Scientist: How does a nanobody grip a site that mixes exposed aromatic rings and prolines with charged side chains and open backbone? Each demands different chemistry. The target is a DUF192 domain-containing protein from Paracoccus.

Target sequence: MRGRIILGAWAVLAALVPPGARALDMACDPATAQIVTPEGKVINLAVEIADDFDERAHGLMGRKSLAPMSGMLFVYETPRPASFWMKNTLISLDMLFFDAAGVLRSVHPQARPLDLTPIAGAEPGDPHPERLLVLEIAGGEAARLGIGPGARLAHPAVPQDGAALPCR

Starting nanobody: QVKLQQSGGGLVQPGGSLRLSCAASESISNIHQWGWYRQAPGNQRELVATISFNGGTNYADSVKGRFTISRDNAKNTVYLQMNNLEPGDTAVYYCNLNLLVNSRAGDSYWGQGTQVTVSS

This is the structural model for those sequences.
Amino acid sequence: MRGRIILGAWAVLAALVPPGARALDMACDPATAQIVTPEGKVINLAVEIADDFDERAHGLMGRKSLAPMSGMLFVYETPRPASFWMKNTLISLDMLFFDAAGVLRSVHPQARPLDLTPIAGAEPGDPHPERLLVLEIAGGEAARLGIGPGARLAHPAVPQDGAALPCR
Amino acid sequence: QVKLQQSGGGLVQPGGSLRLSCAASESISNIHQWGWYRQAPGNQRELVATISFNGGTNYADSVKGRFTISRDNAKNTVYLQMNNLEPGDTAVYYCNLNLLVNSRAGDSYWGQGTQVTVSS
Repeated sequence: MRGRIILGAWAVLAALVPPGARALDMACDPATAQIVTPEGKVINLAVEIADDFDERAHGLMGRKSLAPMSGMLFVYETPRPASFWMKNTLISLDMLFFDAAGVLRSVHPQARPLDLTPIAGAEPGDPHPERLLVLEIAGGEAARLGIGPGARLAHPAVPQDGAALPCR
Repeated sequence: QVKLQQSGGGLVQPGGSLRLSCAASESISNIHQWGWYRQAPGNQRELVATISFNGGTNYADSVKGRFTISRDNAKNTVYLQMNNLEPGDTAVYYCNLNLLVNSRAGDSYWGQGTQVTVSS
């Protein structure tokens, strides 16, 4: 009677989550930003880091090109209501605004070169307008790669204790 | 932490006028740009007017000649004077402040919104 209960059968069904799904083999490399879409697509981007005031202030100014699958990850010391513009920026960019858990909250696609119209990372009335990380990639790449709100970033700059997609 | 406090707005008949105000809670020495935006139900938010640190203004074509953006730096306040209002001006109006001076990256703040309704 009791020896016929296969307890492992329930655990086996629960354990059918794909091994290595959203695995972080590359995501804890500071030079790689791993993005996982809500549908489970994994995208690895080569990134430069801008994590102090002078680096963030300069960003991609003066660059004449940015390769596909490449970008710059802006990292703040504390979450803030981030804003960007295209001052002295010669190439079209997509801007991806992540919260402190590494969740993509908004995408501004195809920001125009030299456009001085400010780009806010949050909408009016957003109860949580703060962003910790902003990823800039070549204009049009977010759409081509299927990256939109709800995507999760794995990177060592995301605070790991509260990360939606931890890496080690 | 900068907070923006909006005032003004309300119900007005076509051809009427309103003045919106938006005051920042702190003294601000590095303002790049004040802006007014509006959003009607079911529509995307659109730019209405901006005023830069150096006083340059920009207007959406739909409001040019009827609306005037201005500011009072001593009061940390931006205004939108809206004249000859039309039913198509009915929307929630949001003020915006961007602090981007000499930088790719800065901060952006929004007011809570003010309803403007133009109706006979």

Colleague: Every structure and verdict here is computed, with no affinity measured. Numbering runs sequentially along each chain, without an antibody scheme. The binder's CDR3 loop starts out along target residues Pro81 to Trp85, while its framework meets target Glu123 and Pro124.

Scientist: Each round mutates the incumbent, the best design so far. Would Asn102→Asp + Tyr109→Arg, both in CDR3, hurt predicted binding?

Colleague: Yes, it's predicted to hurt badly. Binder Asn102 only grazes target Lys87, while Tyr109 rests on target Pro81. The variant has no reliable pose, and this pair alone can't tell us which mutation is responsible.

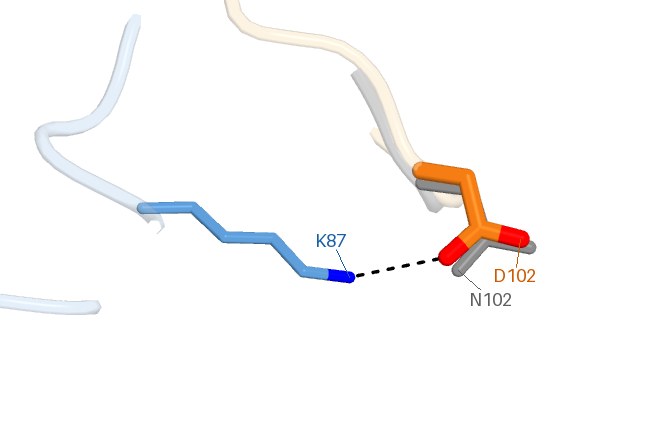
Asn102→Asp near target Lys87, with the old side chain gray, the new one orange and target residues blue. Only one of the repeated predictions is pictured each time, with dashes for its possible hydrogen bonds; the description keeps to bonds found in a majority of the models.

Scientist: Could you check whether Arg104→Leu gives the target a stronger predicted partner?

Colleague: No, a far weaker one is expected. Binder Arg104 forms a salt bridge with target Glu136 and hydrogen bonds to Thr89 and the Trp85 backbone. Leucine's side chain can do none of that, which may explain why no convincing pose emerges.

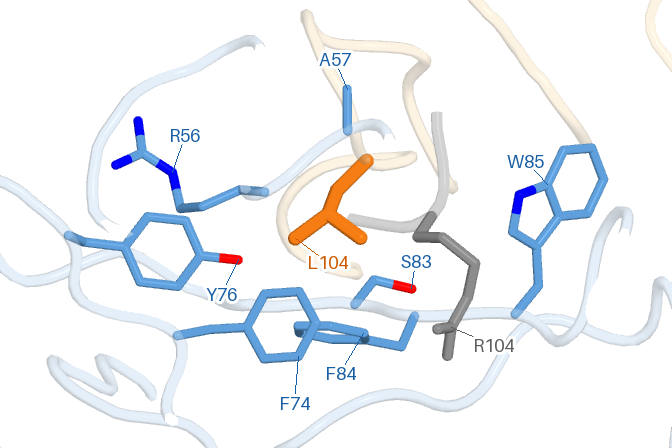
Arg104→Leu laid onto the earlier pose, near target Ala57, Phe84 and Trp85.

Scientist: Does Gly106→Ile + Asp107→Arg sacrifice predicted binding strength?

Colleague: Yes, modelled strength falls sharply, leaving no dependable pose. Binder Gly106 pairs its backbone with target Ser83, where a branched side chain may not fit. Arginine at 107 also replaces a salt bridge to target Arg80 with possible repulsion.

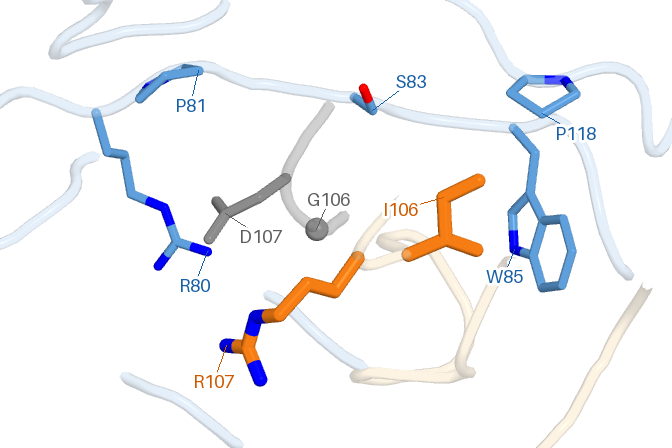
Gly106→Ile + Asp107→Arg near target Arg80, Pro81 and Ser83.

Scientist: Would Tyr109→Leu hurt how the binder sticks in the model?

Colleague: Yes, it's predicted to hurt greatly. Binder Tyr109 lies against target Pro81, and with leucine the complex can't be placed reliably. Aromatic faces stack well on proline, so hydrophobicity alone is probably insufficient.

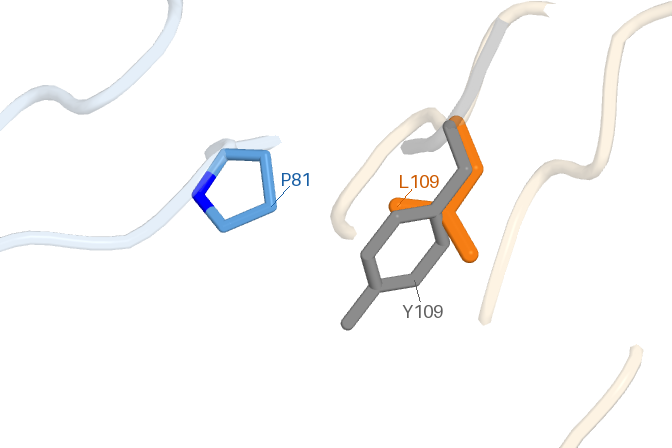
Tyr109→Leu laid onto the earlier pose, beside target Pro81.

Scientist: Does Leu100→Ala + Asp107→Lys make a stronger predicted partner?

Colleague: No, a much weaker one is predicted, with no trustworthy pose. Binder Leu100 covers target Ser83, Phe84, Trp85 and Pro118, a patch alanine is probably too small to fill. Lysine also puts positive charge near target Arg80. Either could matter.

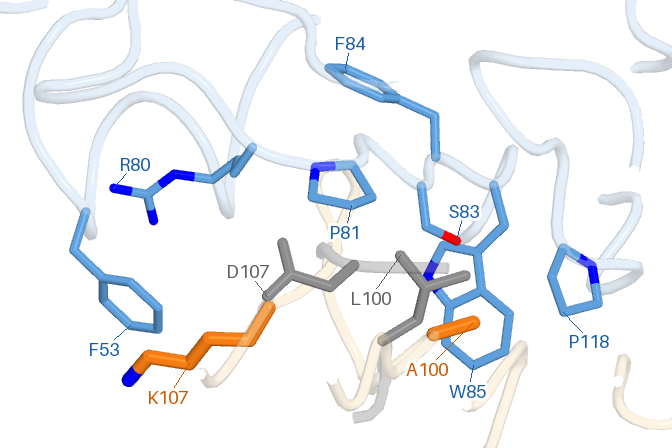
Leu100→Ala + Asp107→Lys near target Arg80, Trp85 and Pro118.

Scientist: Does Leu100→Phe + Asn102→Asp give up computed strength?

Colleague: No, predicted strength improves, making this the incumbent. Binder Asp102 gains a backbone hydrogen bond to target Lys87, and Val101 now packs against and hydrogen bonds to target Trp85. Oddly, Phe100 leaves leucine's patch and only brushes target Arg80. The loop may be settling differently, but neither mutation can claim sole credit.

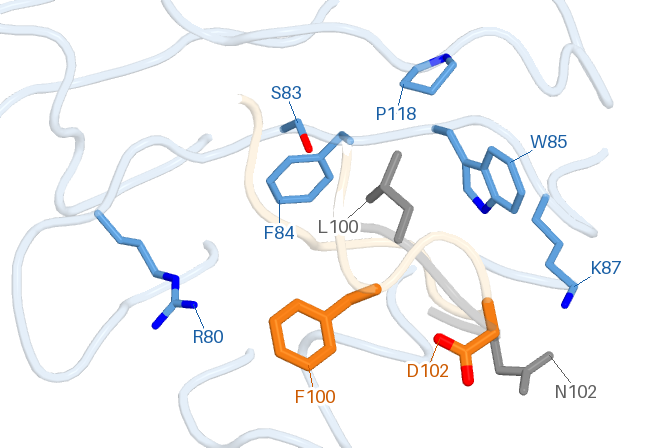
Leu100→Phe + Asn102→Asp near target Arg80, Trp85 and Lys87.

Scientist: Would Val101→Thr hurt predicted binding?

Colleague: No, it should help, actually, and it becomes the incumbent. Binder Thr101 gives up valine's hold on target Trp85 and only skims Phe53 and Arg80. Meanwhile, binder Phe100 settles onto target Trp85 and Pro118, and Asn98 regains an earlier hydrogen bond to target Ser83. The benefit seems indirect, perhaps because polar threonine leaves the hydrophobic patch to phenylalanine.

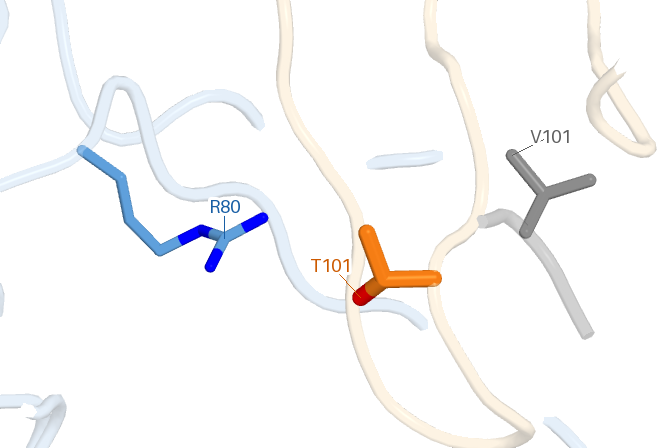
Val101→Thr near target Arg80, with the old binder laid onto the new pose.

Scientist: Could you check whether Phe100→Leu + Ser103→Asn offers a stronger partner in the model?

Colleague: No, an equivalent one is predicted, so the incumbent stays. Binder Leu100 keeps target Trp85 but loses Pro118. Asn103 trades target Met61 for Ala57 and keeps its backbone bond to Trp85. In CDR1, binder His32 picks up target Trp85 and Pro118, possibly compensating.

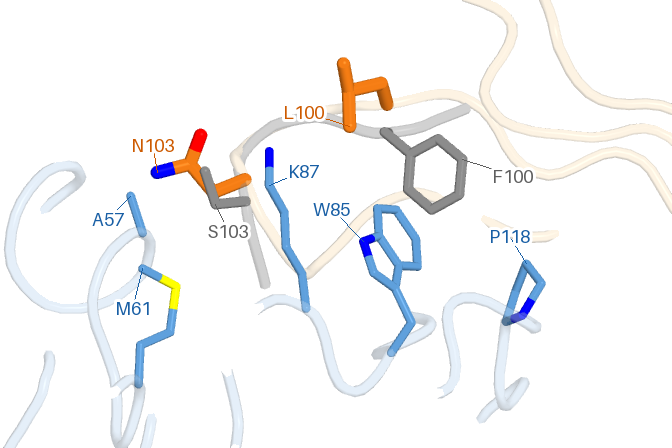
Phe100→Leu + Ser103→Asn near target Ala57, Met61, Trp85 and Pro118.

Scientist: Does Asp107→Glu + Ser108→Asp sacrifice predicted strength?

Colleague: Yes, a great deal of it, by the prediction. The pose shifts, and binder residue 107 swaps its salt bridge from target Arg80 to Arg56. Residue 108 loses its backbone pairing with target Pro81, and framework Arg45 lets go of target Glu123 and Pro124. A new salt bridge apparently can't repay that disruption.

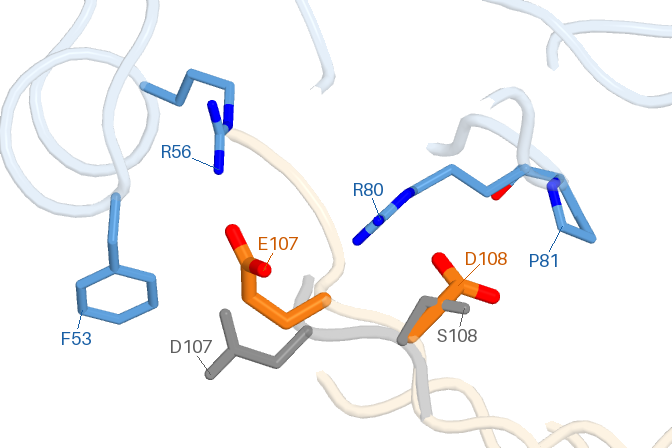
Asp107→Glu + Ser108→Asp near target Arg56, Arg80 and Pro81, with the old binder laid onto the new pose.

Scientist: Would Ser103→Gly hurt modelled binding?

Colleague: Yes, it's predicted to hurt. The backbone bond to target Trp85 survives, but serine's contact with target Met61 goes, as does binder Asp102's with target Ala57. Since asparagine is tolerated, some side chain here probably helps with packing or steadies the loop.

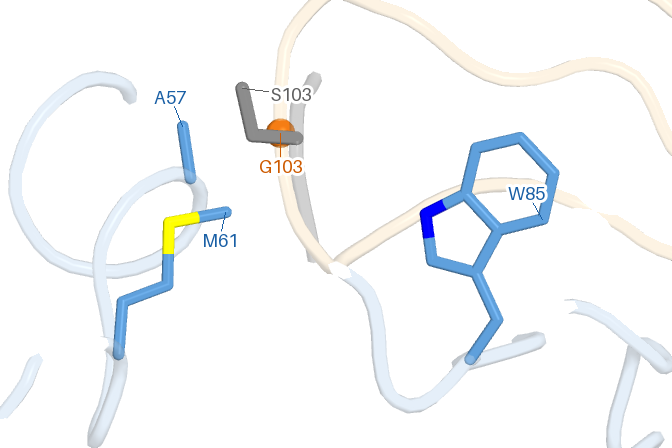
Ser103→Gly near target Ala57, Met61 and Trp85.

Scientist: Is Ala105→Leu + Asp107→Tyr expected to give the target a stronger partner?

Colleague: No, a far weaker one is predicted. Binder Leu105 extends beyond target Phe84 to Arg56, Phe74 and Tyr76. Tyr107 lies against target Tyr76, Arg80 and Pro81, without the salt bridge. Contacts multiply, yet binder Gly106 loses a backbone bond to target Ser83, so the added bulk may distort the loop.

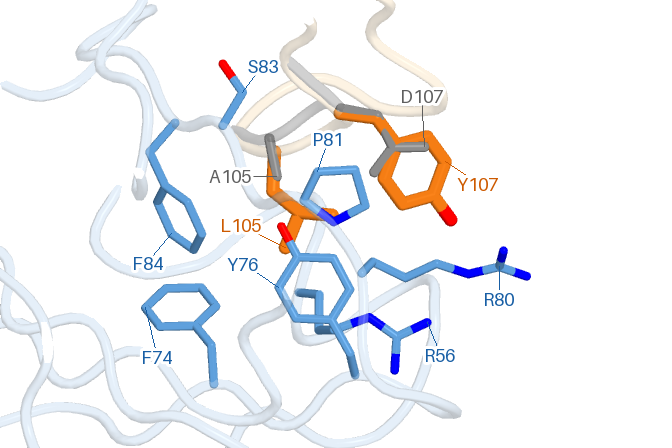
Ala105→Leu + Asp107→Tyr near target Tyr76, Arg80 and Phe84.

Scientist: Does Ser103→Thr + Ala105→Ser cost any predicted strength?

Colleague: No, computed strength is preserved, and the incumbent stands. Binder Thr103 keeps the backbone bond to target Trp85 and exchanges Met61 packing for a hydrogen bond to the Ala57 backbone. Ser105 sits on target Phe84 as alanine does. Such modest size changes seem easily accommodated.

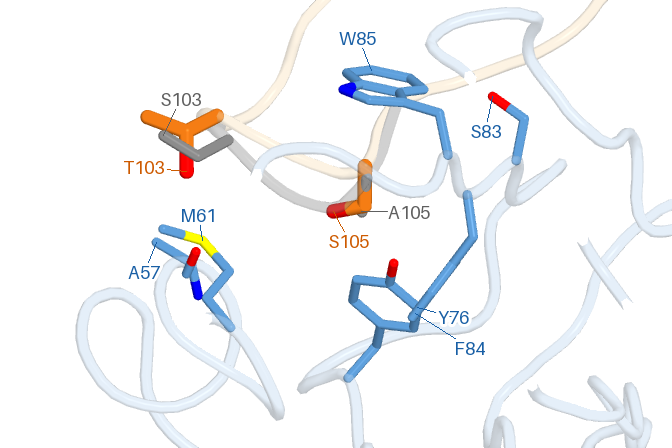
Ser103→Thr + Ala105→Ser near target Ala57, Phe84 and Trp85.

Scientist: Would Gln33→Val + Asp107→Leu hurt predicted binding?

Colleague: No, it should help, and we have a new incumbent. In CDR1, Val33 keeps target Pro118 and adds Trp85. Binder Ile31 also reaches target Trp85, and Phe100 gains target Phe84. Leu107 forfeits the salt bridge but packs against target Arg80 and Pro81. Better hydrophobic coverage is a plausible reason, though the two mutations aren't separated.

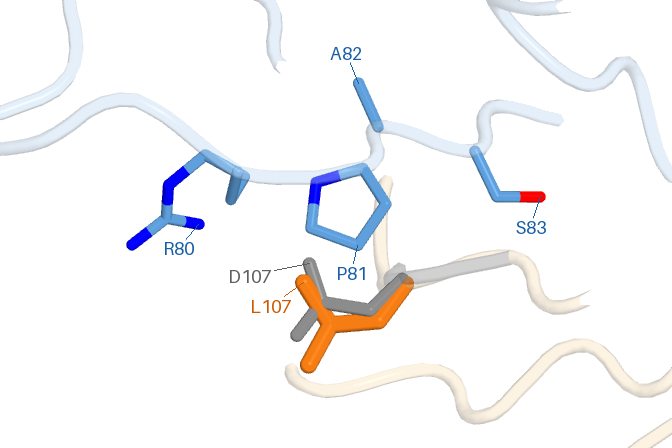
Asp107→Leu beside target Arg80 and Pro81.

Scientist: Could you check whether Gly106→Lys + Ser108→Gly makes a stronger predicted partner?

Colleague: No, a much weaker one is expected, with no credible pose. Binder Gly106 and Ser108 pair with the target backbone at Ser83 and Pro81, respectively. Lysine could crowd that pairing, while glycine at 108 removes side-chain packing near target Ser83 and Ala120 and may loosen the loop.

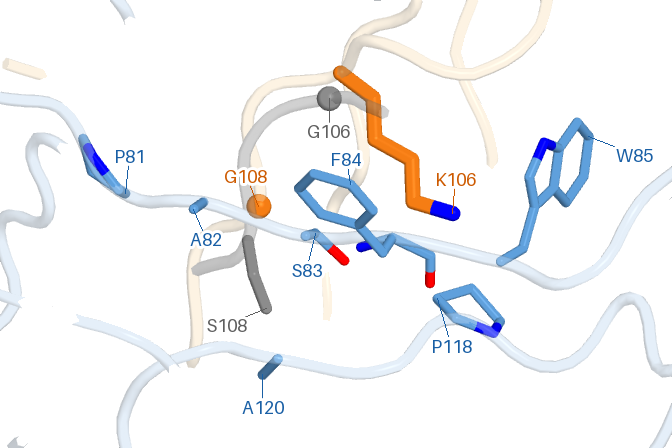
Gly106→Lys + Ser108→Gly near target Pro81, Ser83 and Ala120.

Scientist: Does Arg104→Met + Leu107→Asn sacrifice modelled strength?

Colleague: Yes, predicted strength drops. Binder Met104 keeps the backbone pairing with target Trp85 and nestles against Ala57, Gly59 and Met61, but loses the Glu136 salt bridge. Asn107 hydrogen bonds to target Arg80 instead of packing against it. The missing charge is a reasonable suspect, given Arg104→Leu, though both mutations may contribute.

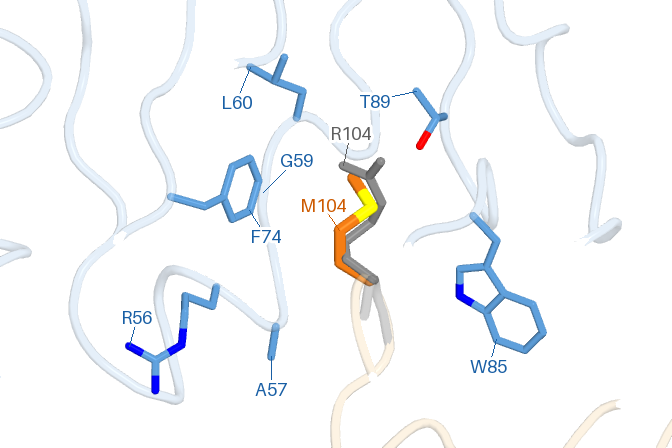
Arg104→Met near target Ala57, Gly59 and Trp85.

Scientist: Would Phe100→Leu + Asp102→Glu hurt binding in the prediction?

Colleague: Yes, it's expected to hurt. Binder Glu102 trades contact with target Ala57 for a salt bridge to Arg56 and a hydrogen bond to Tyr76. However, Leu100 loses target Phe84 and Pro118, and binder Ile31 leaves target Trp85. The polar gains may not cover the lost packing.

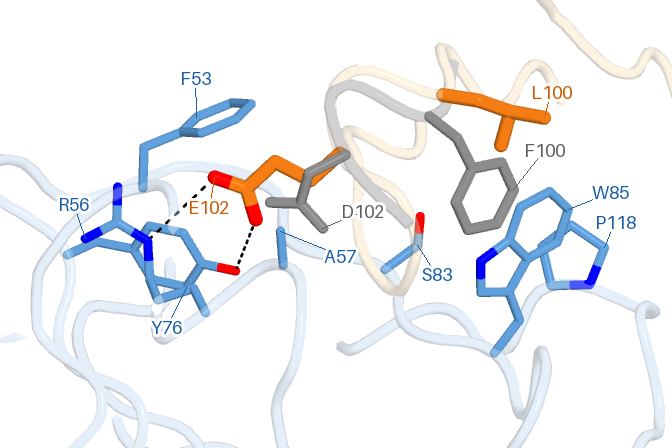
Phe100→Leu + Asp102→Glu near target Arg56, Tyr76, Trp85 and Pro118.

Scientist: Does Arg104→Lys + Ala105→Asp give the target a stronger computed partner?

Colleague: No, an equivalent one is predicted, so it isn't carried forward. Binder Lys104 retains the salt bridge to target Glu136 and the bonds to the Trp85 backbone. Asp105 stays on target Phe84 and adds a hydrogen bond to Tyr76. This suggests position 104 needs a positive charge more than arginine specifically.

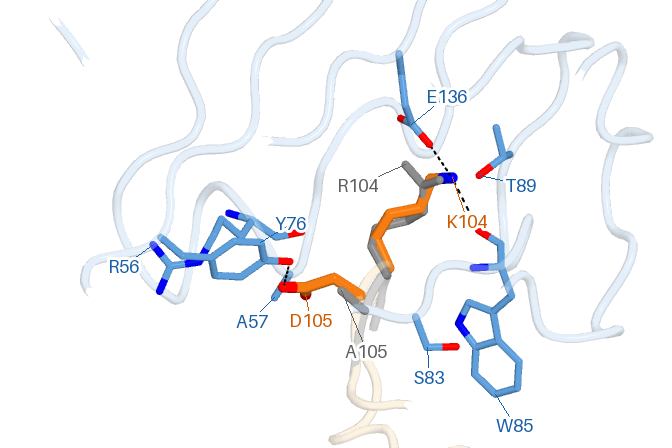
Arg104→Lys + Ala105→Asp near target Tyr76, Trp85 and Glu136.

Scientist: Does Phe100→Leu + Tyr109→Asp sacrifice predicted strength?

Colleague: Yes, the predicted loss is large. Binder Leu100 again holds only target Trp85, and Asp109 hardly reaches target Pro81. Leucine at 100 is less damaging in its other pairings, so losing the tyrosine ring probably matters more.

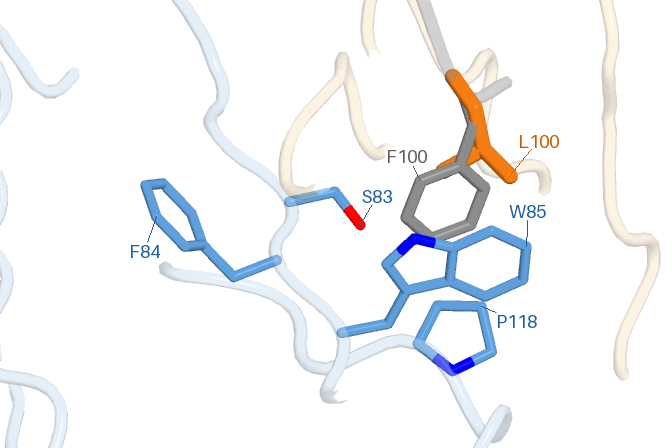
Phe100→Leu near target Phe84, Trp85 and Pro118.

Scientist: Which design comes out best overall?

Colleague: The one carrying Gln33→Val + Leu100→Phe + Val101→Thr + Asn102→Asp + Asp107→Leu. It is predicted to bind far better than the start, with a confidently modelled interface.

Final nanobody: QVKLQQSGGGLVQPGGSLRLSCAASESISNIHVWGWYRQAPGNQRELVATISFNGGTNYADSVKGRFTISRDNAKNTVYLQMNNLEPGDTAVYYCNLNLFTDSRAGLSYWGQGTQVTVSS

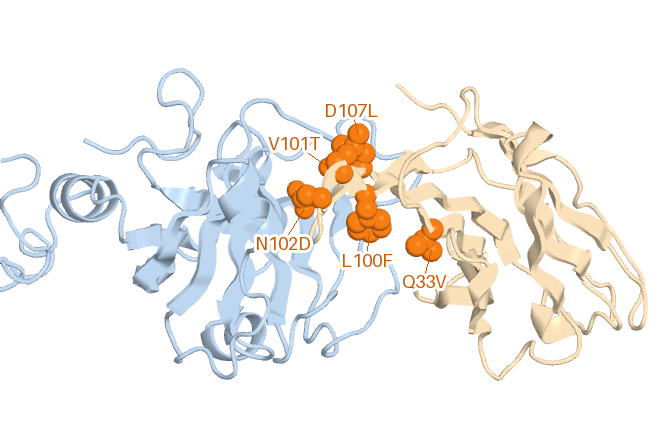
The whole final complex, with the target pale blue, the binder pale orange and side chains that differ from the start as orange spheres.

Scientist: So what does this target want from a binder?

Colleague: The predictions favor a CDR3 whose backbone pairs with target Pro81, Ser83 and Trp85 through binder Ser108, Gly106 and residue 104. They favor a positive side chain at 104 for target Glu136 and tyrosine at 109 against target Pro81. Binder Phe100, Val33 and Ile31 supply hydrophobic cover around target Trp85, helped indirectly by Thr101. Framework Arg45, Tyr94 and Trp110 hold the region around target Pro124.

There is some latitude at binder positions 103 and 105 for compact side chains, and either aspartate or leucine can serve at 107. The predictions argue against glycine at 103, an uncharged residue at 104 and losing the ring at 109. On evidence from paired mutations only, they also disfavor positive charge at 107, replacing Gly106 or Ser108, and adding bulk at 105 and 107 together.